Antibody Fv mutations against Sm D2

The target is small nuclear ribonucleoprotein Sm D2 from Tenebrionidae: MALTKPKSEMTAEELQMREEEEFNTGPLSVLTQSVKNNTQVLINCRNNKKLLGRVKAFDRHCNIVLENVKEMWTELPRPGKGKKKAKPVNKDRFISKMFLRGDAVIIVVRNPLATAS

The starting antibody Fv is: VH: EVQLVQSGAEVKKPGASVKVSCKASGYTFTMYFLSWVRQAPGQRLEWMGYIFPYFNLIKYNEKFTGRVTITRDTSASTAYMELSSLRSEDTAVYYCARDHEDDGIVSVNILAYWGQGTLVTVSS VL: DIQMTQSPSSLSASVGDRVTITCRASQDIRDNLNWYQQKPGKAPKLLLYYADNLASGVPSRFSGSGSGTDYTLTISSLQPEDFATYFCQQSVTEPPTFGGGTKVEIK

Co-folded model of the target and the binder:
Amino acid sequence: MALTKPKSEMTAEELQMREEEEFNTGPLSVLTQSVKNNTQVLINCRNNKKLLGRVKAFDRHCNIVLENVKEMWTELPRPGKGKKKAKPVNKDRFISKMFLRGDAVIIVVRNPLATAS
Amino acid sequence: EVQLVQSGAEVKKPGASVKVSCKASGYTFTMYFLSWVRQAPGQRLEWMGYIFPYFNLIKYNEKFTGRVTITRDTSASTAYMELSSLRSEDTAVYYCARDHEDDGIVSVNILAYWGQGTLVTVSS
Amino acid sequence: DIQMTQSPSSLSASVGDRVTITCRASQDIRDNLNWYQQKPGKAPKLLLYYADNLASGVPSRFSGSGSGTDYTLTISSLQPEDFATYFCQQSVTEPPTFGGGTKVEIK
């Protein structure tokens, strides 16, 4: 791993090159590939919801604009009278466009159910 | 407390331009879509466009055929909407509005907070 | 653009009445239907989003239902502060579009 100098000592060109390297090879590369290749990502959020969608824009802090999003979550219905524990119910809804703040993101992965071809 | 404070009422002649400001407070201005919506007297609401200030992502309603320009000044937490080549049918109250948010998810075009409105009157 | 049609355009009701307002979209909007309340001289206020979710601070007497192209706003027991005009709005495509409104008046 090469030593990095402080940002205060970098030229504008050096800062741009560092940012490009971080987006192409670092933990954000999944988002870069989604924008570049028009592929879906799966995002786990702190509110126990999952988002499956296409990335339109993002930054290094995982602030993300998503389109054509399937929002997914699980609910525990209230048990009926005399019934045992109710089974979880999977829910989803469609969101055409949304913005996700980076502080709401737990993890971003490629869509594991993406087209195998 | 989220607040959107708009500039005051304006009276314009046909062919002129108007620029309405919307100053945001009580939230991080750059992290939410801000829409412009107008309402002519007795008419339905009409969406004009929005801006996402952080990425400077802007979209316009094509109905206005390039007459609307939306800008922002992030240091002042202020957005602007300019409507040019004014016509008498542009007489309306113009609102800015911010998107709804749940737990870091901002829902685009679901307008949870509104400015007080700016009456623009176009008359000869 | 998606056209939004509301009915009725106006209604008169008494305090305590159950009020129902309908909204029809020209195509499937996949529950991306929002409801706003507007009082004279005031900006609109978001009541419901995604067809049936109450916005913050909205009383539970307001509820929404529907799917596809047909949606309904219900006020279970009308209160004096509920006299206003109500608008539906789709947020599935851009431009987002609004209904013509339903004016609710006291009888």

The site centers on the target segment from R93 to R101, which is mostly β-strand and mixes hydrophobic side chains (F94, I95, M98, F99) with basic ones (R93, K97, R101). CDR-H3 lies along this segment and makes backbone hydrogen bonds to it. CDR-H2 reaches a neighboring patch around target D59 and V65, while the light chain covers target R93 to K97. Residues are numbered sequentially along each chain.

All structures and outcomes here are model predictions, and none has been checked by experiment. Each variant is compared with the parent sequence, meaning the best design up to that point.

1. Light-chain Y50S is predicted to be harmless, with no gain either. In CDR-L2, the tyrosine ring rests against target R93 and I95, whereas serine gives up that contact and hydrogen-bonds to R93. The new polar contact may offset the lost surface. The parent sequence keeps tyrosine.

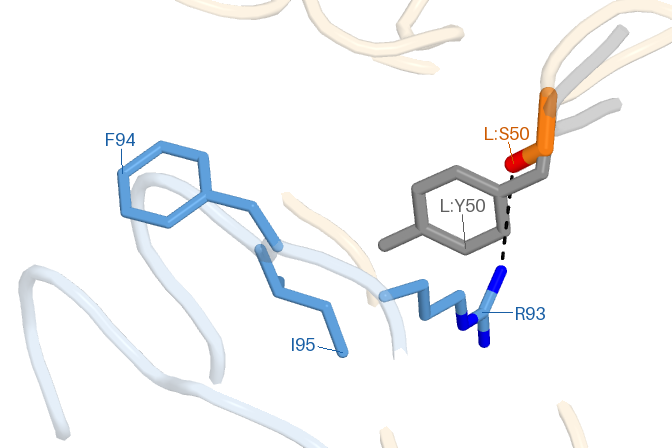
Light-chain Y50S beside target R93, F94 and I95, with the old side chain in gray, the new one in orange and target residues in blue. In every panel, a dashed line is a polar contact in that particular model; only those that persist from model to model count as bonds in the text.

2. Heavy-chain Y32W + light-chain Y50T is predicted to impair binding. Tryptophan in CDR-H1 loses the tyrosine's hydrogen bond to target R101 and finds no lasting partner. Threonine touches and hydrogen-bonds to target R93 but leaves I95. Since the similar serine is tolerated there, tryptophan is the likelier cause, although the pair does not separate them. Neither mutation is kept.

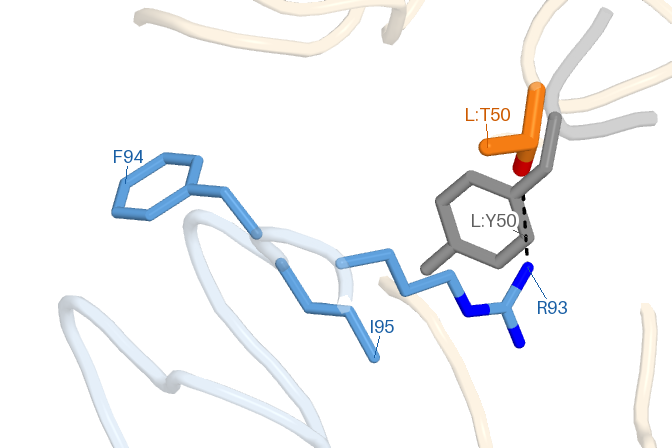
Light-chain Y50T with target R93, F94 and I95.

3. With light-chain R30F, predicted affinity falls sharply. The CDR-L1 arginine lies against target F94, and with phenylalanine the complex can no longer be modelled reliably. An aromatic ring might seem a natural partner for F94, but arginine offers length, flexibility and a charge that can interact with a ring face. Any of these could matter, and without a dependable structure the cause stays open. Arginine remains.

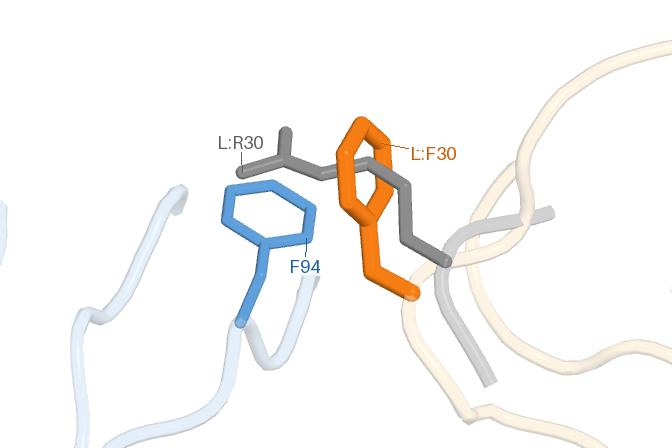
Light-chain R30F next to target F94.

4. Heavy-chain F33M + light-chain Y50W comes out level in the prediction. The CDR-H1 phenylalanine only grazes target F99, and methionine makes no persistent contact. Tryptophan covers target R93 and I95 as tyrosine does. Both mutations appear to leave the main interactions intact, and the larger ring brings no evident benefit. The parent sequence is unchanged.

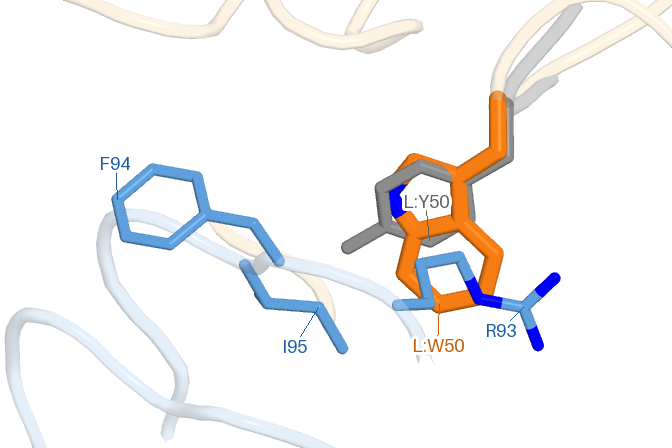
Light-chain Y50W with target R93, F94 and I95.

5. Heavy-chain I105V is expected neither to help nor to hurt. Both side chains sit against target M98 from CDR-H3, so the shorter branched residue seems sufficient. Elsewhere, heavy-chain F33 picks up target V65, and the salt bridge from heavy-chain E101 to target R101 disappears, which suggests that this bridge is not essential. Isoleucine stays.

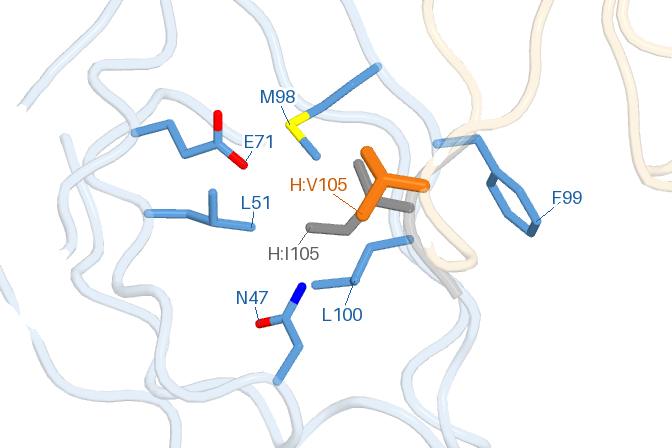
Heavy-chain I105V among target N47, L51, E71, M98, F99 and L100.

6. Heavy-chain Y50A + G104S comes out far behind in the prediction. In the parent sequence, the CDR-H2 tyrosine hydrogen-bonds to target K97, and the CDR-H3 glycine pairs its backbone with that of target R101. The variant yields no trustworthy bound structure. Alanine removes both a ring and a hydroxyl, while serine could restrict the loop backbone, and this variant alone cannot divide the blame. Both are discarded.

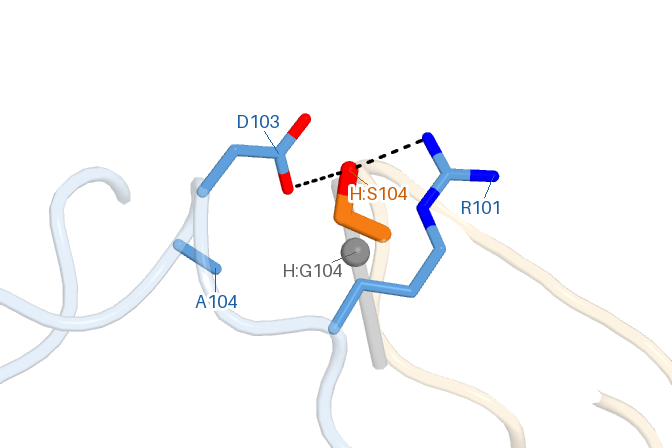
Heavy-chain G104S near target R101, D103 and A104.

7. Light-chain S91L is predicted to improve binding. The CDR-L3 serine is only marginally in contact with target S96. With leucine, the backbone hydrogen bond to S96 comes from this position rather than from neighboring light-chain V92. The leucine side chain makes no clear target contact, so the contacts do not fully explain the gain; it may support the loop from within the antibody. This variant becomes the parent sequence.

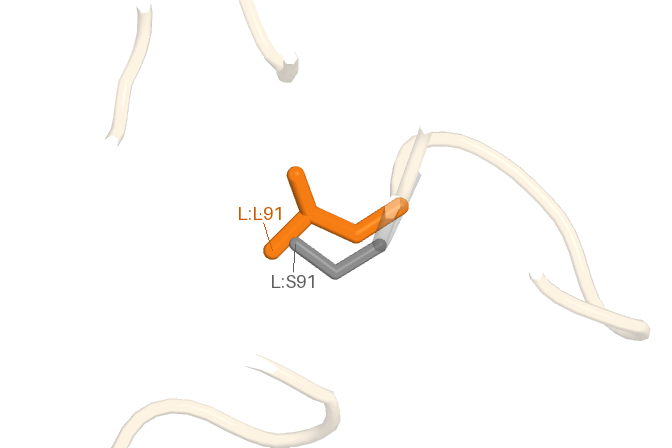
Light-chain S91L, with no target residue near enough to be drawn.

8. Heavy-chain F52I + V106P leaves predicted affinity about where it was. In CDR-H2, isoleucine contacts target V65 where phenylalanine contacted F99. In CDR-H3, proline retains both the side-chain contact and the backbone hydrogen bond with target F99, presumably through its carbonyl, since proline has no amide hydrogen. Heavy-chain Y54 gains a hydrogen bond to target N63, while heavy-chain G104 loses its bond to target R101. Such gains and losses may cancel, and the pair is not adopted.

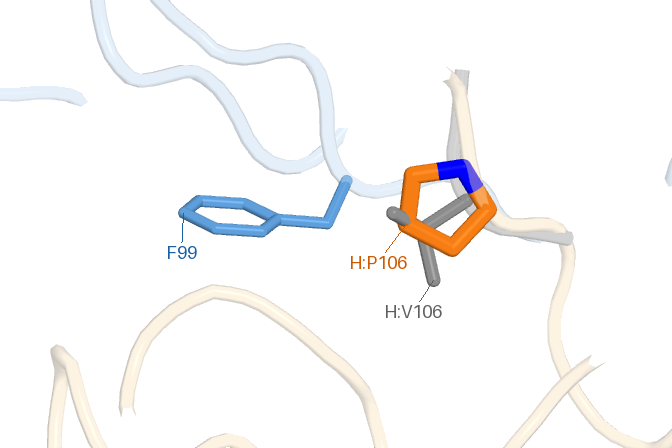
Heavy-chain V106P against target F99.

9. Light-chain R30S + L91V is expected to hurt. Serine no longer reaches target F94, and valine loses the backbone hydrogen bond to target S96. The backbone pairing of heavy-chain V108 with target K97 also goes, so the hold on this stretch of the target appears to loosen. Either mutation could be responsible, though this is another setback involving replacement of light-chain R30. The parent sequence keeps arginine and leucine.

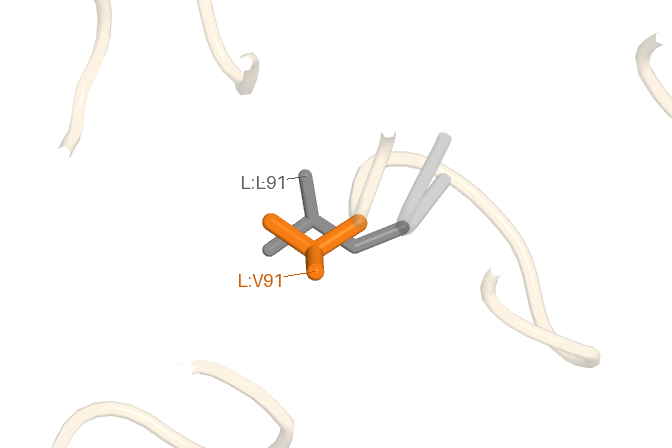
Light-chain L91V, which has no target residue within drawing distance.

10. Heavy-chain V106W is predicted to be harmless but no better. Like valine and proline, tryptophan contacts target F99 and preserves the backbone hydrogen bond to it. Neighboring heavy-chain I105 shifts from target M98 toward C45 and A104. Tolerance of such different shapes suggests that backbone pairing and some nonpolar contact matter more here than size. Valine is retained.

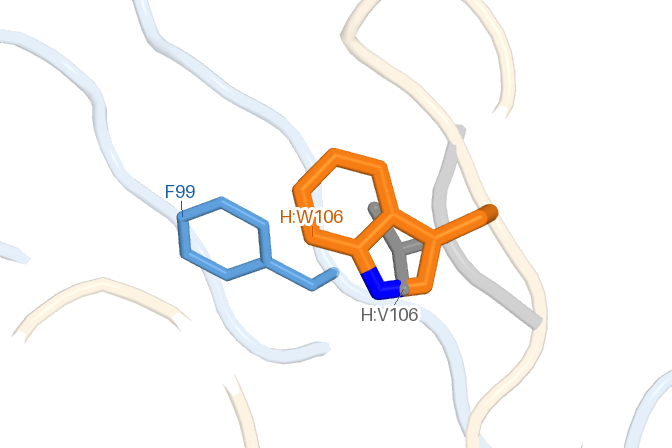
Heavy-chain V106W against target F99.

11. Heavy-chain F33Y + Y50L comes out behind in the prediction. Position 33 moves its contact from target F99 to K97, while leucine at position 50 loses the hydrogen bond to K97 and has no stable target contact. Both variants that remove heavy-chain Y50 fare worse, which points to a role for that tyrosine, although each carries a second mutation. Neither change is carried forward.

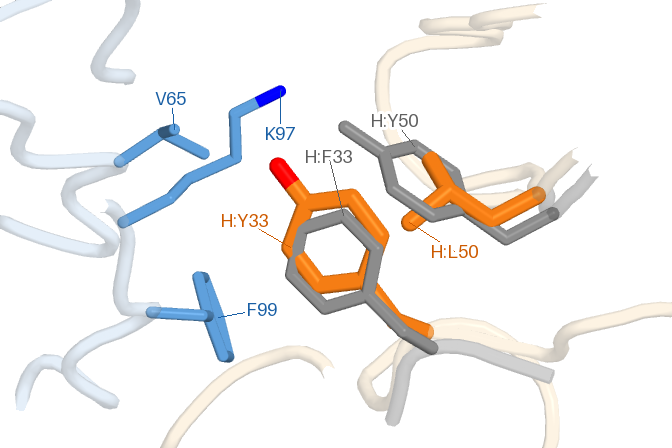
Heavy-chain F33Y + Y50L with target V65, K97 and F99.

12. With heavy-chain G104N, predicted affinity rises. Asparagine keeps the backbone hydrogen bond to target R101 and adds contact with target A104. Nearby, heavy-chain D103 forms a salt bridge with target K49. Asparagine readily adopts backbone conformations otherwise typical of glycine, so it may add surface without straining the loop. Glycine is evidently not required, which makes heavy-chain Y50A the stronger suspect in variant 6, without clearing serine. G104N joins the parent sequence.

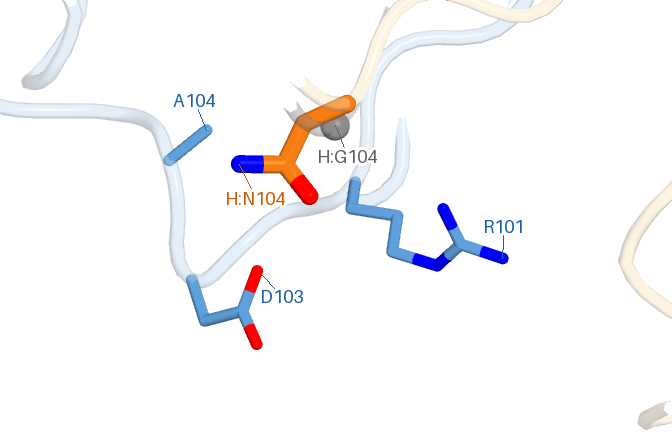
Heavy-chain G104N near target R101, D103 and A104.

13. Heavy-chain S107Y + I110V is predicted to be helpful. In CDR-H3, serine only brushes target I95, K97 and M98, whereas tyrosine lies against target I95 and E71 and hydrogen-bonds to E71 and R93. A ring tipped with a hydroxyl suits this mix of nonpolar and charged groups. Position 110 has no sustained target contact with either residue, so tyrosine is the more plausible source of the gain, though it is not tested alone. Heavy-chain Y54 also engages target N63, while heavy-chain F33 withdraws from the target. Both mutations enter the parent sequence.

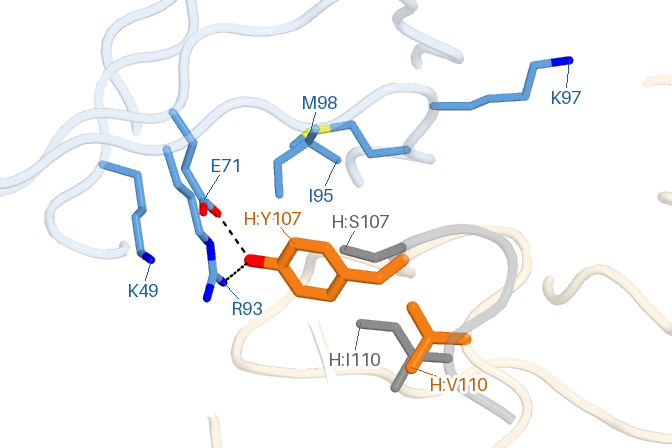
Heavy-chain S107Y + I110V with target K49, E71, R93, I95, K97 and M98.

14. Light-chain L91I makes no appreciable difference to predicted binding. Isoleucine maintains the backbone hydrogen bond to target S96. Together with the gain over serine, this suggests that a hydrophobic side chain of about leucine's size is useful here, whatever its branching. Leucine stays.

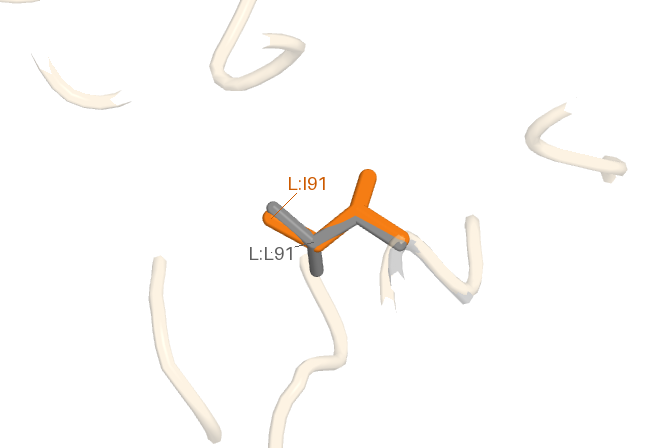
Light-chain L91I, with no target residue close enough to appear.

15. Heavy-chain F55Y is predicted to be neutral. The CDR-H2 phenylalanine spans target A57, F58, D59, N63, V65 and F99. Tyrosine keeps D59 and F99, reaches target L3 and hydrogen-bonds to D59, but leaves the rest of the patch. Heavy-chain Y54 meanwhile loses its own hydrogen bond to target D59, so the new bond seems to replace an existing one. Phenylalanine is retained.

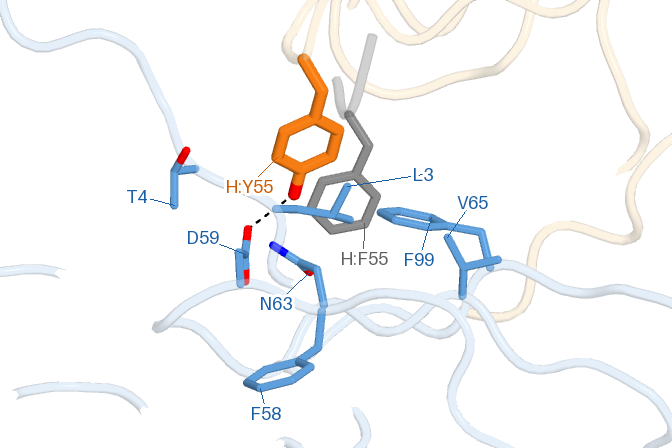
Heavy-chain F55Y among target L3, T4, F58, D59, N63, V65 and F99.

The best design overall is variant 13, which carries light-chain S91L and heavy-chain G104N + S107Y + I110V. It comes out far ahead of the starting Fv in the prediction, with a confidently modelled interface.

Its sequence is: VH: EVQLVQSGAEVKKPGASVKVSCKASGYTFTMYFLSWVRQAPGQRLEWMGYIFPYFNLIKYNEKFTGRVTITRDTSASTAYMELSSLRSEDTAVYYCARDHEDDNIVYVNVLAYWGQGTLVTVSS VL: DIQMTQSPSSLSASVGDRVTITCRASQDIRDNLNWYQQKPGKAPKLLLYYADNLASGVPSRFSGSGSGTDYTLTISSLQPEDFATYFCQQLVTEPPTFGGGTKVEIK

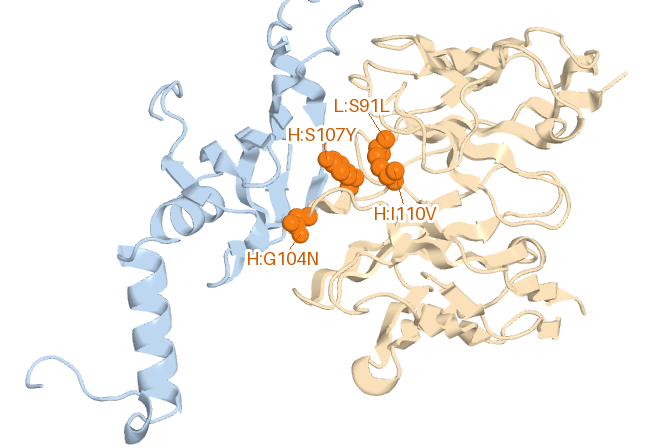
The final complex, with the target in pale blue, the binder in pale orange and the side chains that differ from the start as orange spheres.

Against this target, the predictions favor a CDR-H3 that pairs its backbone with target K97, F99 and R101 through heavy-chain positions 108, 106 and 104. Along that loop they favor asparagine at 104, a branched hydrophobic residue at 105 facing target M98, a nonpolar residue of almost any tested size at 106, and probably tyrosine at 107 to reach target E71, R93 and I95. On either side, the favored design keeps aromatics at heavy-chain 54 and 55 over the target D59 patch, leucine or isoleucine at light-chain 91, and light-chain R30 against target F94. It holds target K97 with heavy-chain Y50 and a salt bridge from light-chain E94, although that glutamate is never varied.

The predictions argue most clearly against phenylalanine at light-chain 30. From paired mutations, they also caution against serine there, aliphatic residues at heavy-chain 50 and tryptophan at heavy-chain 32. Extra bulk at heavy-chain 106 or light-chain 50 brings no predicted gain; the improvements come where glycine or serine gives way to a larger side chain and the backbone hydrogen bonds to the target are maintained.